# Side-chain replacements in a nanobody against ribonuclease VapC

Target, ribonuclease VapC: MRALLDVNVLIALLDAAHIHHRAAHHWLAQQSDGWATCPITVNGCLRILSQPGYPGALPIADIAGRLTDATDSRSHAFWPDSLDLLHNNSLDWTKVIGHRQITDVYLLALAVDHDGCFATFDRRIQHKVLHSAREEHLIMIPGR

Starting nanobody binder, numbered sequentially along the chain: EVQLVESGGGLVQAGGSLRLSCVASGITSPNGMRAWYRQPPGNERDWVATIWSRYPEYADSVKGRFTVSRDNAKNTLYLQMNSLEPEDTATYYCWDHYNNIWGQGTLVTVSS

The predicted pose of the binder on its target:
């Protein structure tokens, strides 16, 4: 399955000082089915790495250049923002109990819609929030 | 179809130097991400260095000793390894992000 990478995976890839930098690179190099980004993950990565409070923050243009280079790959796909969570018949809102889960629910739903998976370092949701999702649609990348 | 061929591995004494080369045959991205990995005997494959467009990045264990570079005219990725230690003993692999392919590897053995 092609893997939609969470914002925390993209951040780890682009930041050499990140505790998961090695794990993110290792995982990406072994991902034979390819990977994906979407507007939420691209914008999230750019915004977080450019914050003045981020340790070793880089100029936005440098971060954008790195992400441009990373996404310039035959194994990369861009998935446009195509879902309306409010009208998703598969989503069980009663299983979304924290505000920090909302983006992860969207990203999981987007990945399932493309017959892919959602890959993250930080599992904040379970696949059961979506009736159409199975365990294999939500991947926790080992941090090492 | 694209292939990666590593070369330059061999036996070297601790404190010595080696330069690895990875030649790509076929189409690659001149600004694309490329990396070196290594697999020590009996261990998992481990990240060594990445070069983004113009920005090299290194694993802590090799920082200051190893230098990654590229020659786009020759479609070649290099790893200069200085001050080699016995724990650097591994099969070294190059990886091309644009095609998501690996080379066959080149063995580096560092003797004490």
């Amino acid at each position: 399955m092609r893997a939609l990478l969470d914002v925390n995976v993209l951040i780890a890839l682009l930041d050499a000082a990140h505790i998961h930098h090695r794990a993110a690179h290792h995982w990406l190099a072994q991902q034979s089915d390819g990977w994906a980004t979407c507007p939420i993950t691209v914008n999230g990565c750019l915004r977080i790495l450019s914050q003045p409070g981020y340790p070793g923050a880089l100029p936005i243009a440098d971060i954008a250049g790195r992400l441009t280079d990373a996404t310039d790959s035959r194994s990369h796909a861009f998935w446009p923002d195509s879902l309306d969570l409010l009208h998703n018949n598969s989503l069980d809102w009663t299983k979304v109990i924290g505000h920090r889960q909302i983006t992860d629910v969207y990203l999981l739903a987007l990945a399932v819609d493309h017959d892919g998976c959602f890959a993250t370092f930080d599992r904040r949701i379970q696949h059961k929030v979506l009736h159409s999702a199975r365990e294999e649609h939500l991947i926790m990348i080992p941090g090492r | 179809e694209v292939q990666l061929v590593e070369s330059g591995g061999g036996l070297v004494q601790a404190g010595g130097s080696l330069r690895l080369s990875c030649v790509a045959s076929g189409i690659t991205s001149p600004n694309g991400m490329r990396a070196w990995y290594r697999q020590p005997p009996g261990n998992e494959r481990d990240w060594v260095a990445t070069i983004w467009s113009r920005y090299p990045e290194y694993a802590d264990s090799v920082k200051g000793r190893f230098t990654v570079s590229r020659d786009n005219a020759k479609n070649t990725l290099y790893l200069q390894m200085n001050s080699l230690e016995p724990e650097d003993t591994a099969t070294y692999y190059c990886w091309d992000h644009y095609n998501n392919i690996w080379g066959q590897g080149t063995l580096v053995t560092v003797s004490s």

All structures and binding effects here, however believable, are computed rather than measured.

## Round 1

Q: Is H97V, in the binder's CDR3, predicted to be tolerated without loss of affinity?

A: No, predicted affinity falls. Neither version docks convincingly, so contacts cannot say why. The starting design stays.

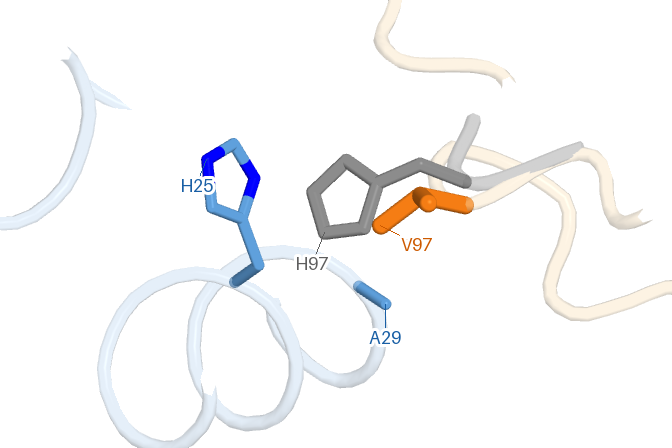
H97V near target H25 and A29, old binder overlaid on the new pose, with the old side chain gray, the new orange and target residues blue. The close-ups each come from a single predicted structure, whose polar contacts are dashed; a bond that most other predictions lack is treated as absent in the text.

## Round 2

Q: Does N31V, in CDR1, make the modelled association less stable?

A: No, stability is about the same. Valine rests against target D69, where the starting design has no reliable placement, but it is not kept.

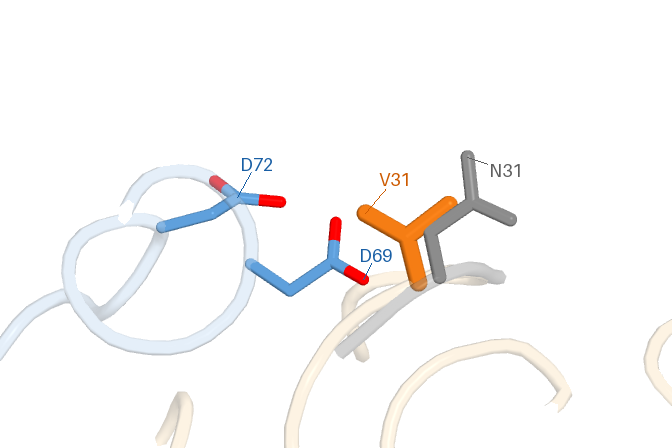
N31V with target D69 and D72.

## Round 3

Q: Up, down, or flat: predicted binding after E57D, in CDR2?

A: Up. The previously uncertain binder now sets D57 against target A16, with a salt bridge to target R66. The shorter side chain may position the same negative charge better. This becomes the best design so far.

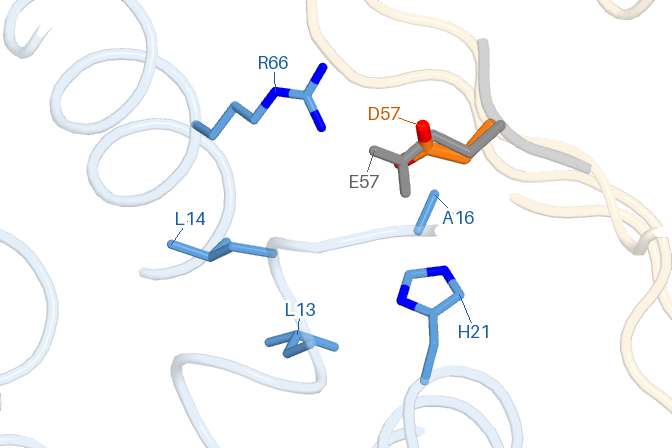
E57D with target L13, L14, A16, H21 and R66.

## Round 4

Q: Which direction does predicted affinity move with N31Y?

A: Nowhere much. Asparagine only grazes target D69, and tyrosine finds no lasting partner, so little seems at stake. N31 stays.

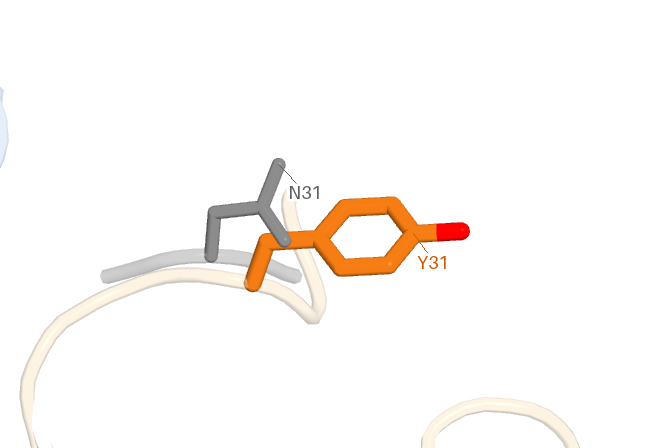
N31Y, with no target residue near enough to draw.

## Round 5

Q: Would you say Y55S, in CDR2, pushes computed affinity up or down?

A: Up. Tyrosine leans on target R66, whereas serine hydrogen-bonds to it, which may suit the charged arginine better. Binder R54 also reaches target D62, while binder W52 leaves target A70. S55 is carried forward.

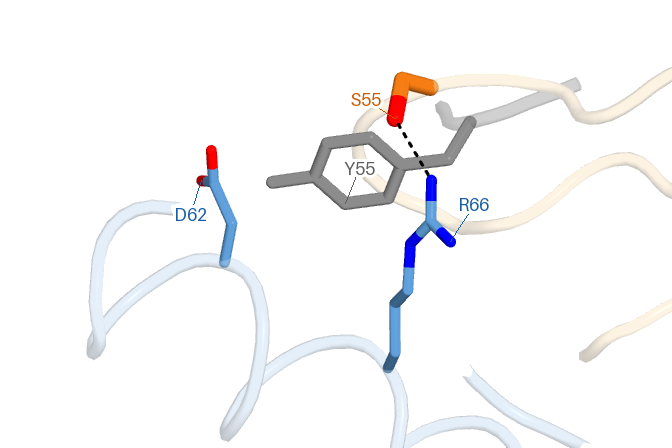
Y55S with target D62 and R66.

## Round 6

Q: Should we expect Y98S, in CDR3, to leave binding intact, or change it?

A: Change it, much for the worse, in the prediction. Tyrosine lies along target loop residues D72, S73 and R74. Serine keeps the backbone pairing with R74 and bonds to D72's backbone, but gives up that packing, a likely cost. Binder N100 also loses its hydrogen bond to target Q31's backbone.

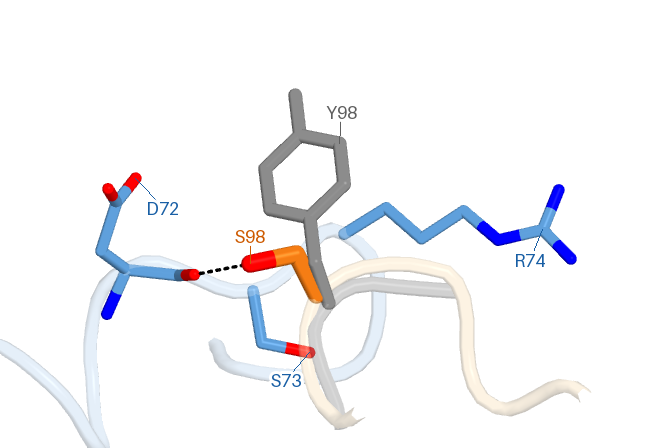
Y98S with target D72, S73 and R74.

## Round 7

Q: Is N99D, in CDR3, predicted to be tolerated without loss of affinity?

A: No, predicted affinity drops. Asparagine merely brushes target R74, while aspartate forms a salt bridge with it. The contacts leave this loss unexplained, and N99 stays.

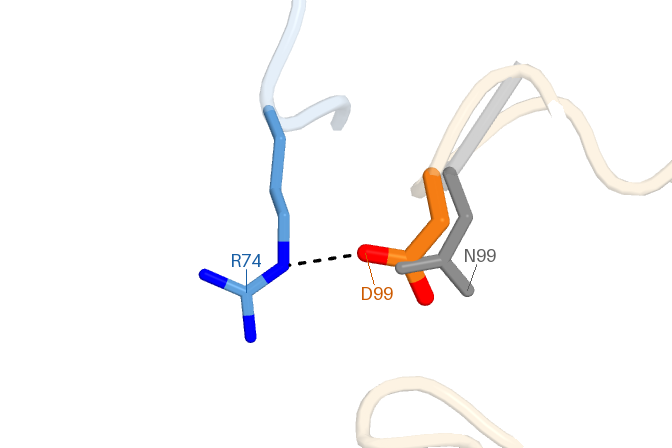
N99D with target R74.

## Round 8

Q: Does Y98N make the modelled association less stable?

A: Yes. Asparagine's backbone bonds to target S73 and R74, but the ring's packing is gone, probably to the binder's cost. Hydrogen bonds from binder S29 to target D72 and binder N100 to target Q31 also disappear.

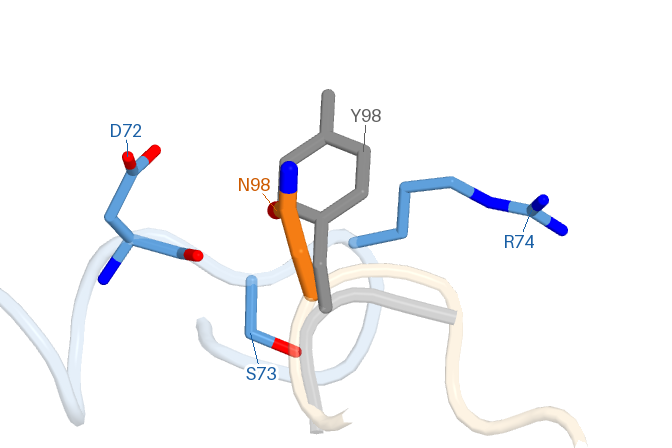
Y98N with target D72, S73 and R74.

## Round 9

Q: Up, down, or flat: predicted binding after D57S?

A: Down. Serine hardly reaches target A16 or R66, and the salt bridge vanishes, suggesting that aspartate's charge matters. Binder W52 also slips off target D69, and binder N100 off target Q31. D57 stays.

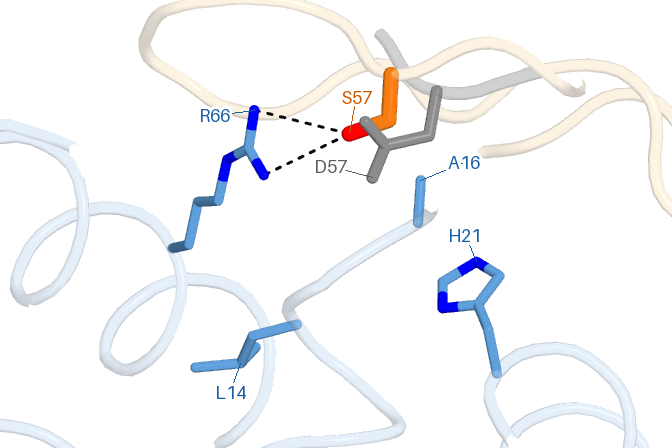
D57S with target L14, A16, H21 and R66.

## Round 10

Q: Which direction does predicted affinity move with H97Y?

A: Sharply downward. Histidine nestles against target L28, W35, A70 and S73. Tyrosine leaves L28 and W35, adding hydrogen bonds to target D69's backbone and S75. Binder R34 gains a salt bridge to D69, but binder S29 and T50 lose target D72 and H25. Perhaps the larger ring unsettles the fit. H97 stays.

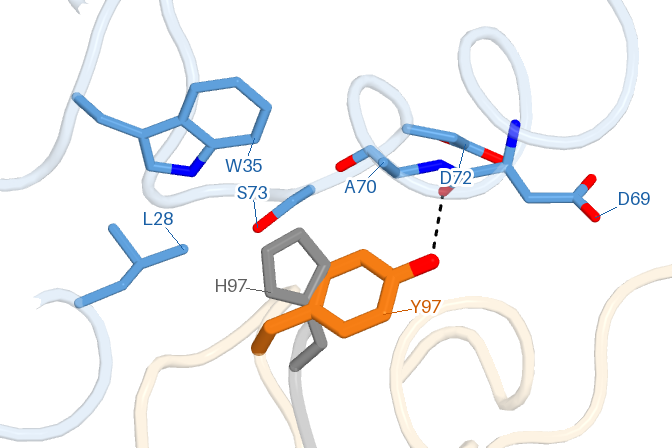
H97Y with target L28, W35, D69, A70, D72 and S73.

## Round 11

Q: Would you say Y98H pushes computed affinity up or down?

A: Down. Histidine preserves the packing on target D72, S73 and R74 and adds a bond to D72's backbone, though binder N100 again loses target Q31. A smaller ring is apparently not enough, and Y98 stays.

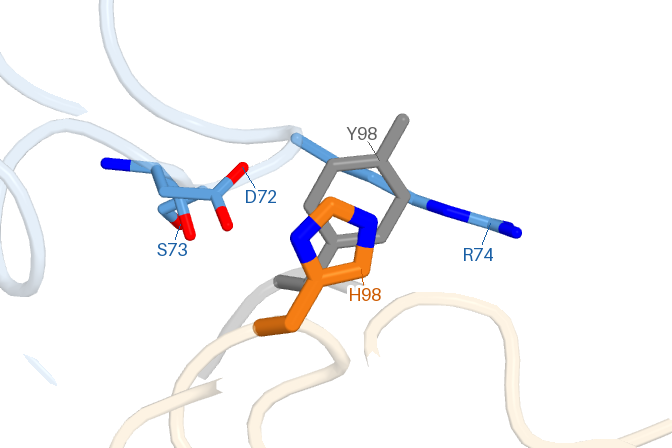
Y98H with target D72, S73 and R74.

## Round 12

Q: Should we expect P30D, N31R, W52Y and H97V together to leave binding intact, or change it?

A: Change it, for the better, in the prediction. In CDR1, position 30 remains without a steady contact, while R31 packs against target T68 and turns a glancing touch of D69 into a salt bridge. In CDR2, Y52 keeps tryptophan's contacts with target R66 and D69, but not L14. V97 retains only histidine's backbone bond to target S73.

Binder M33 now pairs backbones with target D69 and meets A70, and binder W47 reaches target A16, while binder Y37 loses its bond to target H25's backbone. This round cannot credit any single replacement, and H97V alone fared worse earlier. All four enter the best design so far.

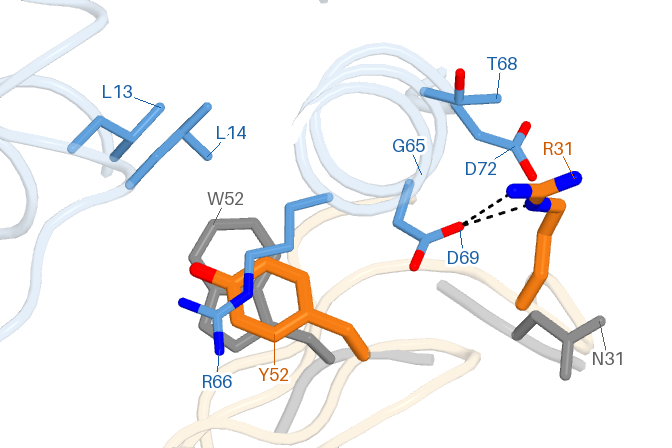
W52Y and N31R with target L13, L14, G65, R66, T68, D69 and D72.

## Round 13

Q: Is the reversal Y52W predicted to be tolerated without loss of affinity?

A: No, predicted affinity declines. Tryptophan regains target L14, and binder R31 and Y37 gain bonds to the target backbone. However, binder M33, W47 and Y98 lose links to target D69, A16 and S73, respectively. Tyrosine stays, its slimmer ring perhaps letting those residues settle.

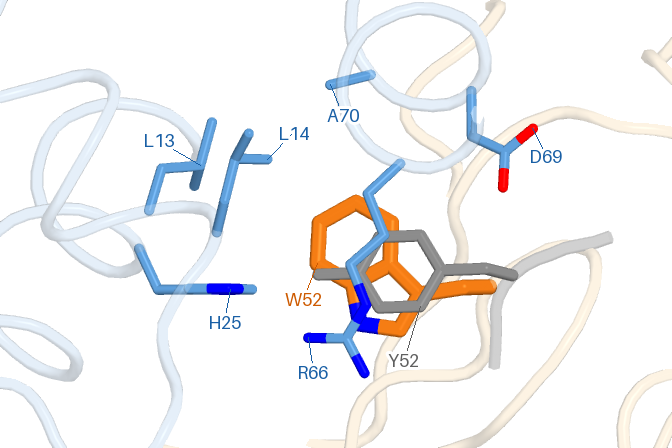
Y52W with target L13, L14, H25, R66, D69 and A70.

## Round 14

Q: Does Y98N, on this newer background, make the modelled association less stable?

A: Yes, far less stable. Tyrosine's packing and backbone bonds along target D72 to R74 give way to no persistent contact. Binder M33 loses target D69 and A70, and binder Y37 its bond to target H25, suggesting that Y98 steadies the wider interface.

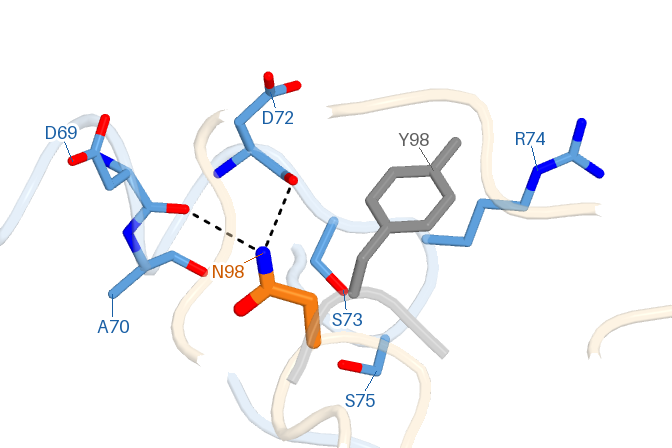
Y98N with target D69, A70, D72, S73, R74 and S75.

## Round 15

Q: Up, down, or flat: predicted binding after P56S, in CDR2?

A: Up. Both residues only skim target R66, so contacts do not explain the gain. Removing proline might relax the loop between binder S55 and D57. S56 is carried forward.

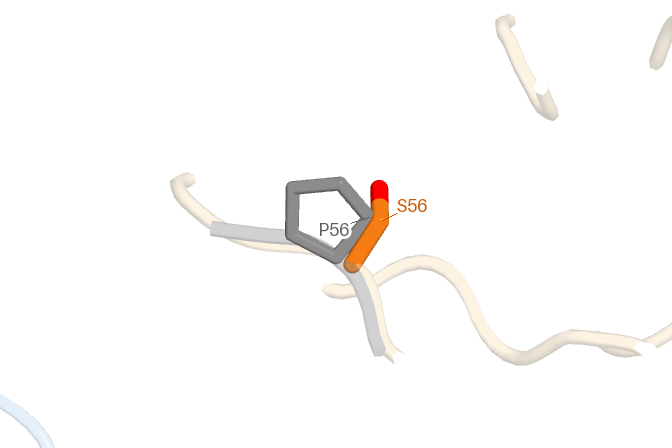
P56S, with no target residue near enough to draw.

## Round 16

Q: Which direction does predicted affinity move with T50N, D57Y, Y98W and N100M together?

A: Steeply downward, and the binder shifts position. In CDR2, N50 trades a faint touch of target H25 for a hydrogen bond to H21, and Y57 keeps target A16 but forfeits the R66 salt bridge. W98 moves its packing from the target loop to L13, L14, W35 and A70. M100 substitutes packing for asparagine's bonds to the backbone of target L28 and Q31.

Binder S29, R31 and M33 lose contacts too. The added nonpolar packing apparently fails to compensate, though blame cannot be divided. None is kept.

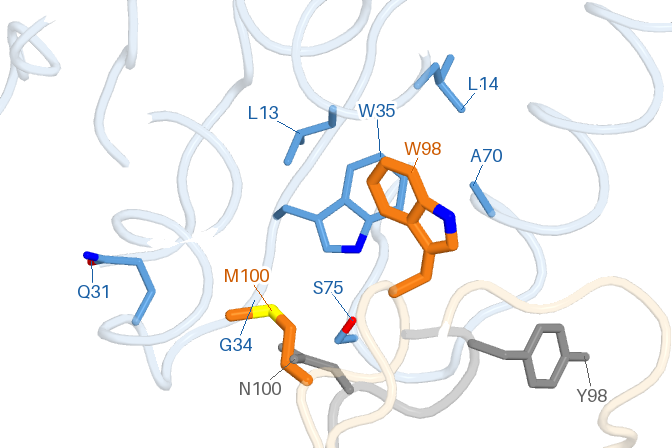
Y98W and N100M with target L13, L14, Q31, G34, W35, A70 and S75, old binder overlaid on the new pose.

## Round 17

Q: Would you say Y98D pushes computed affinity up or down?

A: Far down. Aspartate bonds along the target loop from S73 to S75, but of tyrosine's packing keeps only S73, and forms no salt bridge with target R74. Binder R31, M33 and N100 also shed contacts. Again, hydrogen bonds seem a poor substitute for this ring, which stays.

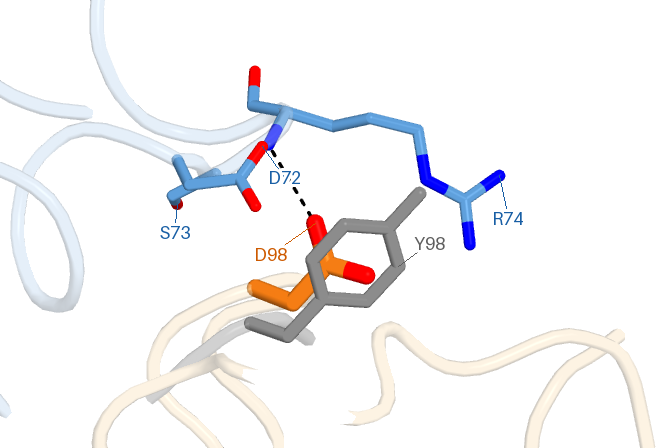
Y98D with target D72, S73 and R74.

## Round 18

Q: Should we expect R31K, M33V, W95Y and V97K together to leave binding intact, or change it?

A: Change it, greatly for the worse, in the prediction. K31 loses arginine's salt bridge to target D69. V33 loses methionine's packing on target H25 and backbone pairing with D69. In CDR3, Y95 scarcely meets target A29, where tryptophan covers H25, L28 and A29. K97 reaches target W35, putting a charge beside a nonpolar patch. Any of these could contribute, and none is kept.

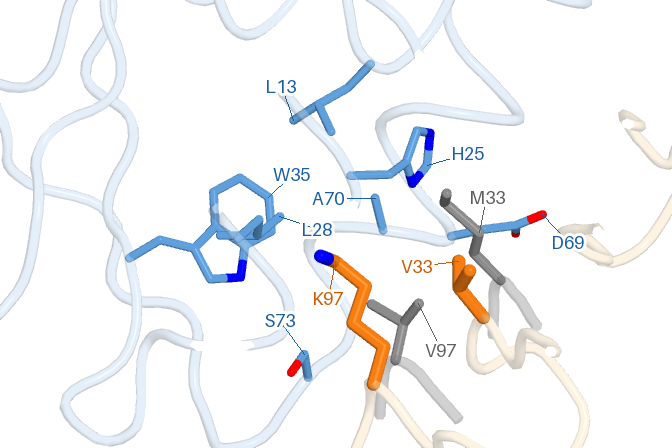
M33V and V97K with target L13, H25, L28, W35, D69, A70 and S73.

## What this target wants

The overall best design comes from round 15 and carries P30D, N31R, W52Y, Y55S, P56S, E57D and H97V. It docks confidently and is predicted to bind far better than the start.

Final binder: EVQLVESGGGLVQAGGSLRLSCVASGITSDRGMRAWYRQPPGNERDWVATIYSRSSDYADSVKGRFTVSRDNAKNTLYLQMNSLEPEDTATYYCWDVYNNIWGQGTLVTVSS

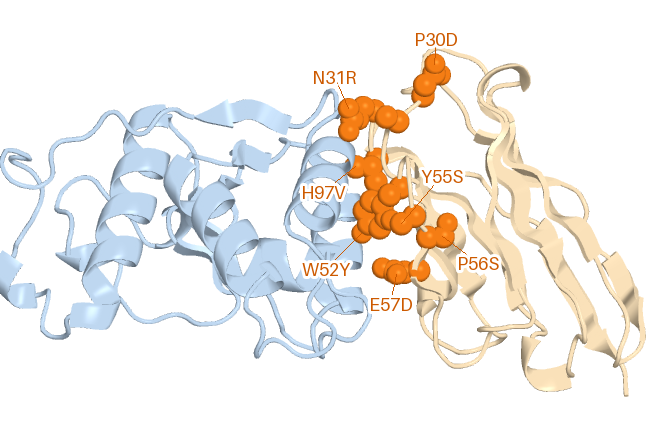
The final complex, target pale blue and binder pale orange, with side chains that differ from the start as orange spheres.

Around target R66, the predictions favor a short acid at binder position 57, serines at 55 and 56, and tyrosine over tryptophan at 52. Target D69 takes a salt bridge from binder R31 and hydrogen bonds from binder S53 and the M33 backbone, though none of these is tested alone.

Along target D72 to R74, the predictions favor tyrosine at binder position 98, where serine, asparagine, histidine and aspartate all fare worse. On the target helix spanning H21 to A29, the modelled interface rests on the binder's aromatic Y37, W47, W95 and W102, flanked by binder D46 pairing with target R22 and binder N100 bonding to the target backbone.

The predictions argue against removing the charge at binder position 57, placing tyrosine at 97 or adding an acid at 99. A new salt bridge or hydrogen bond alone is no guarantee of better predicted binding.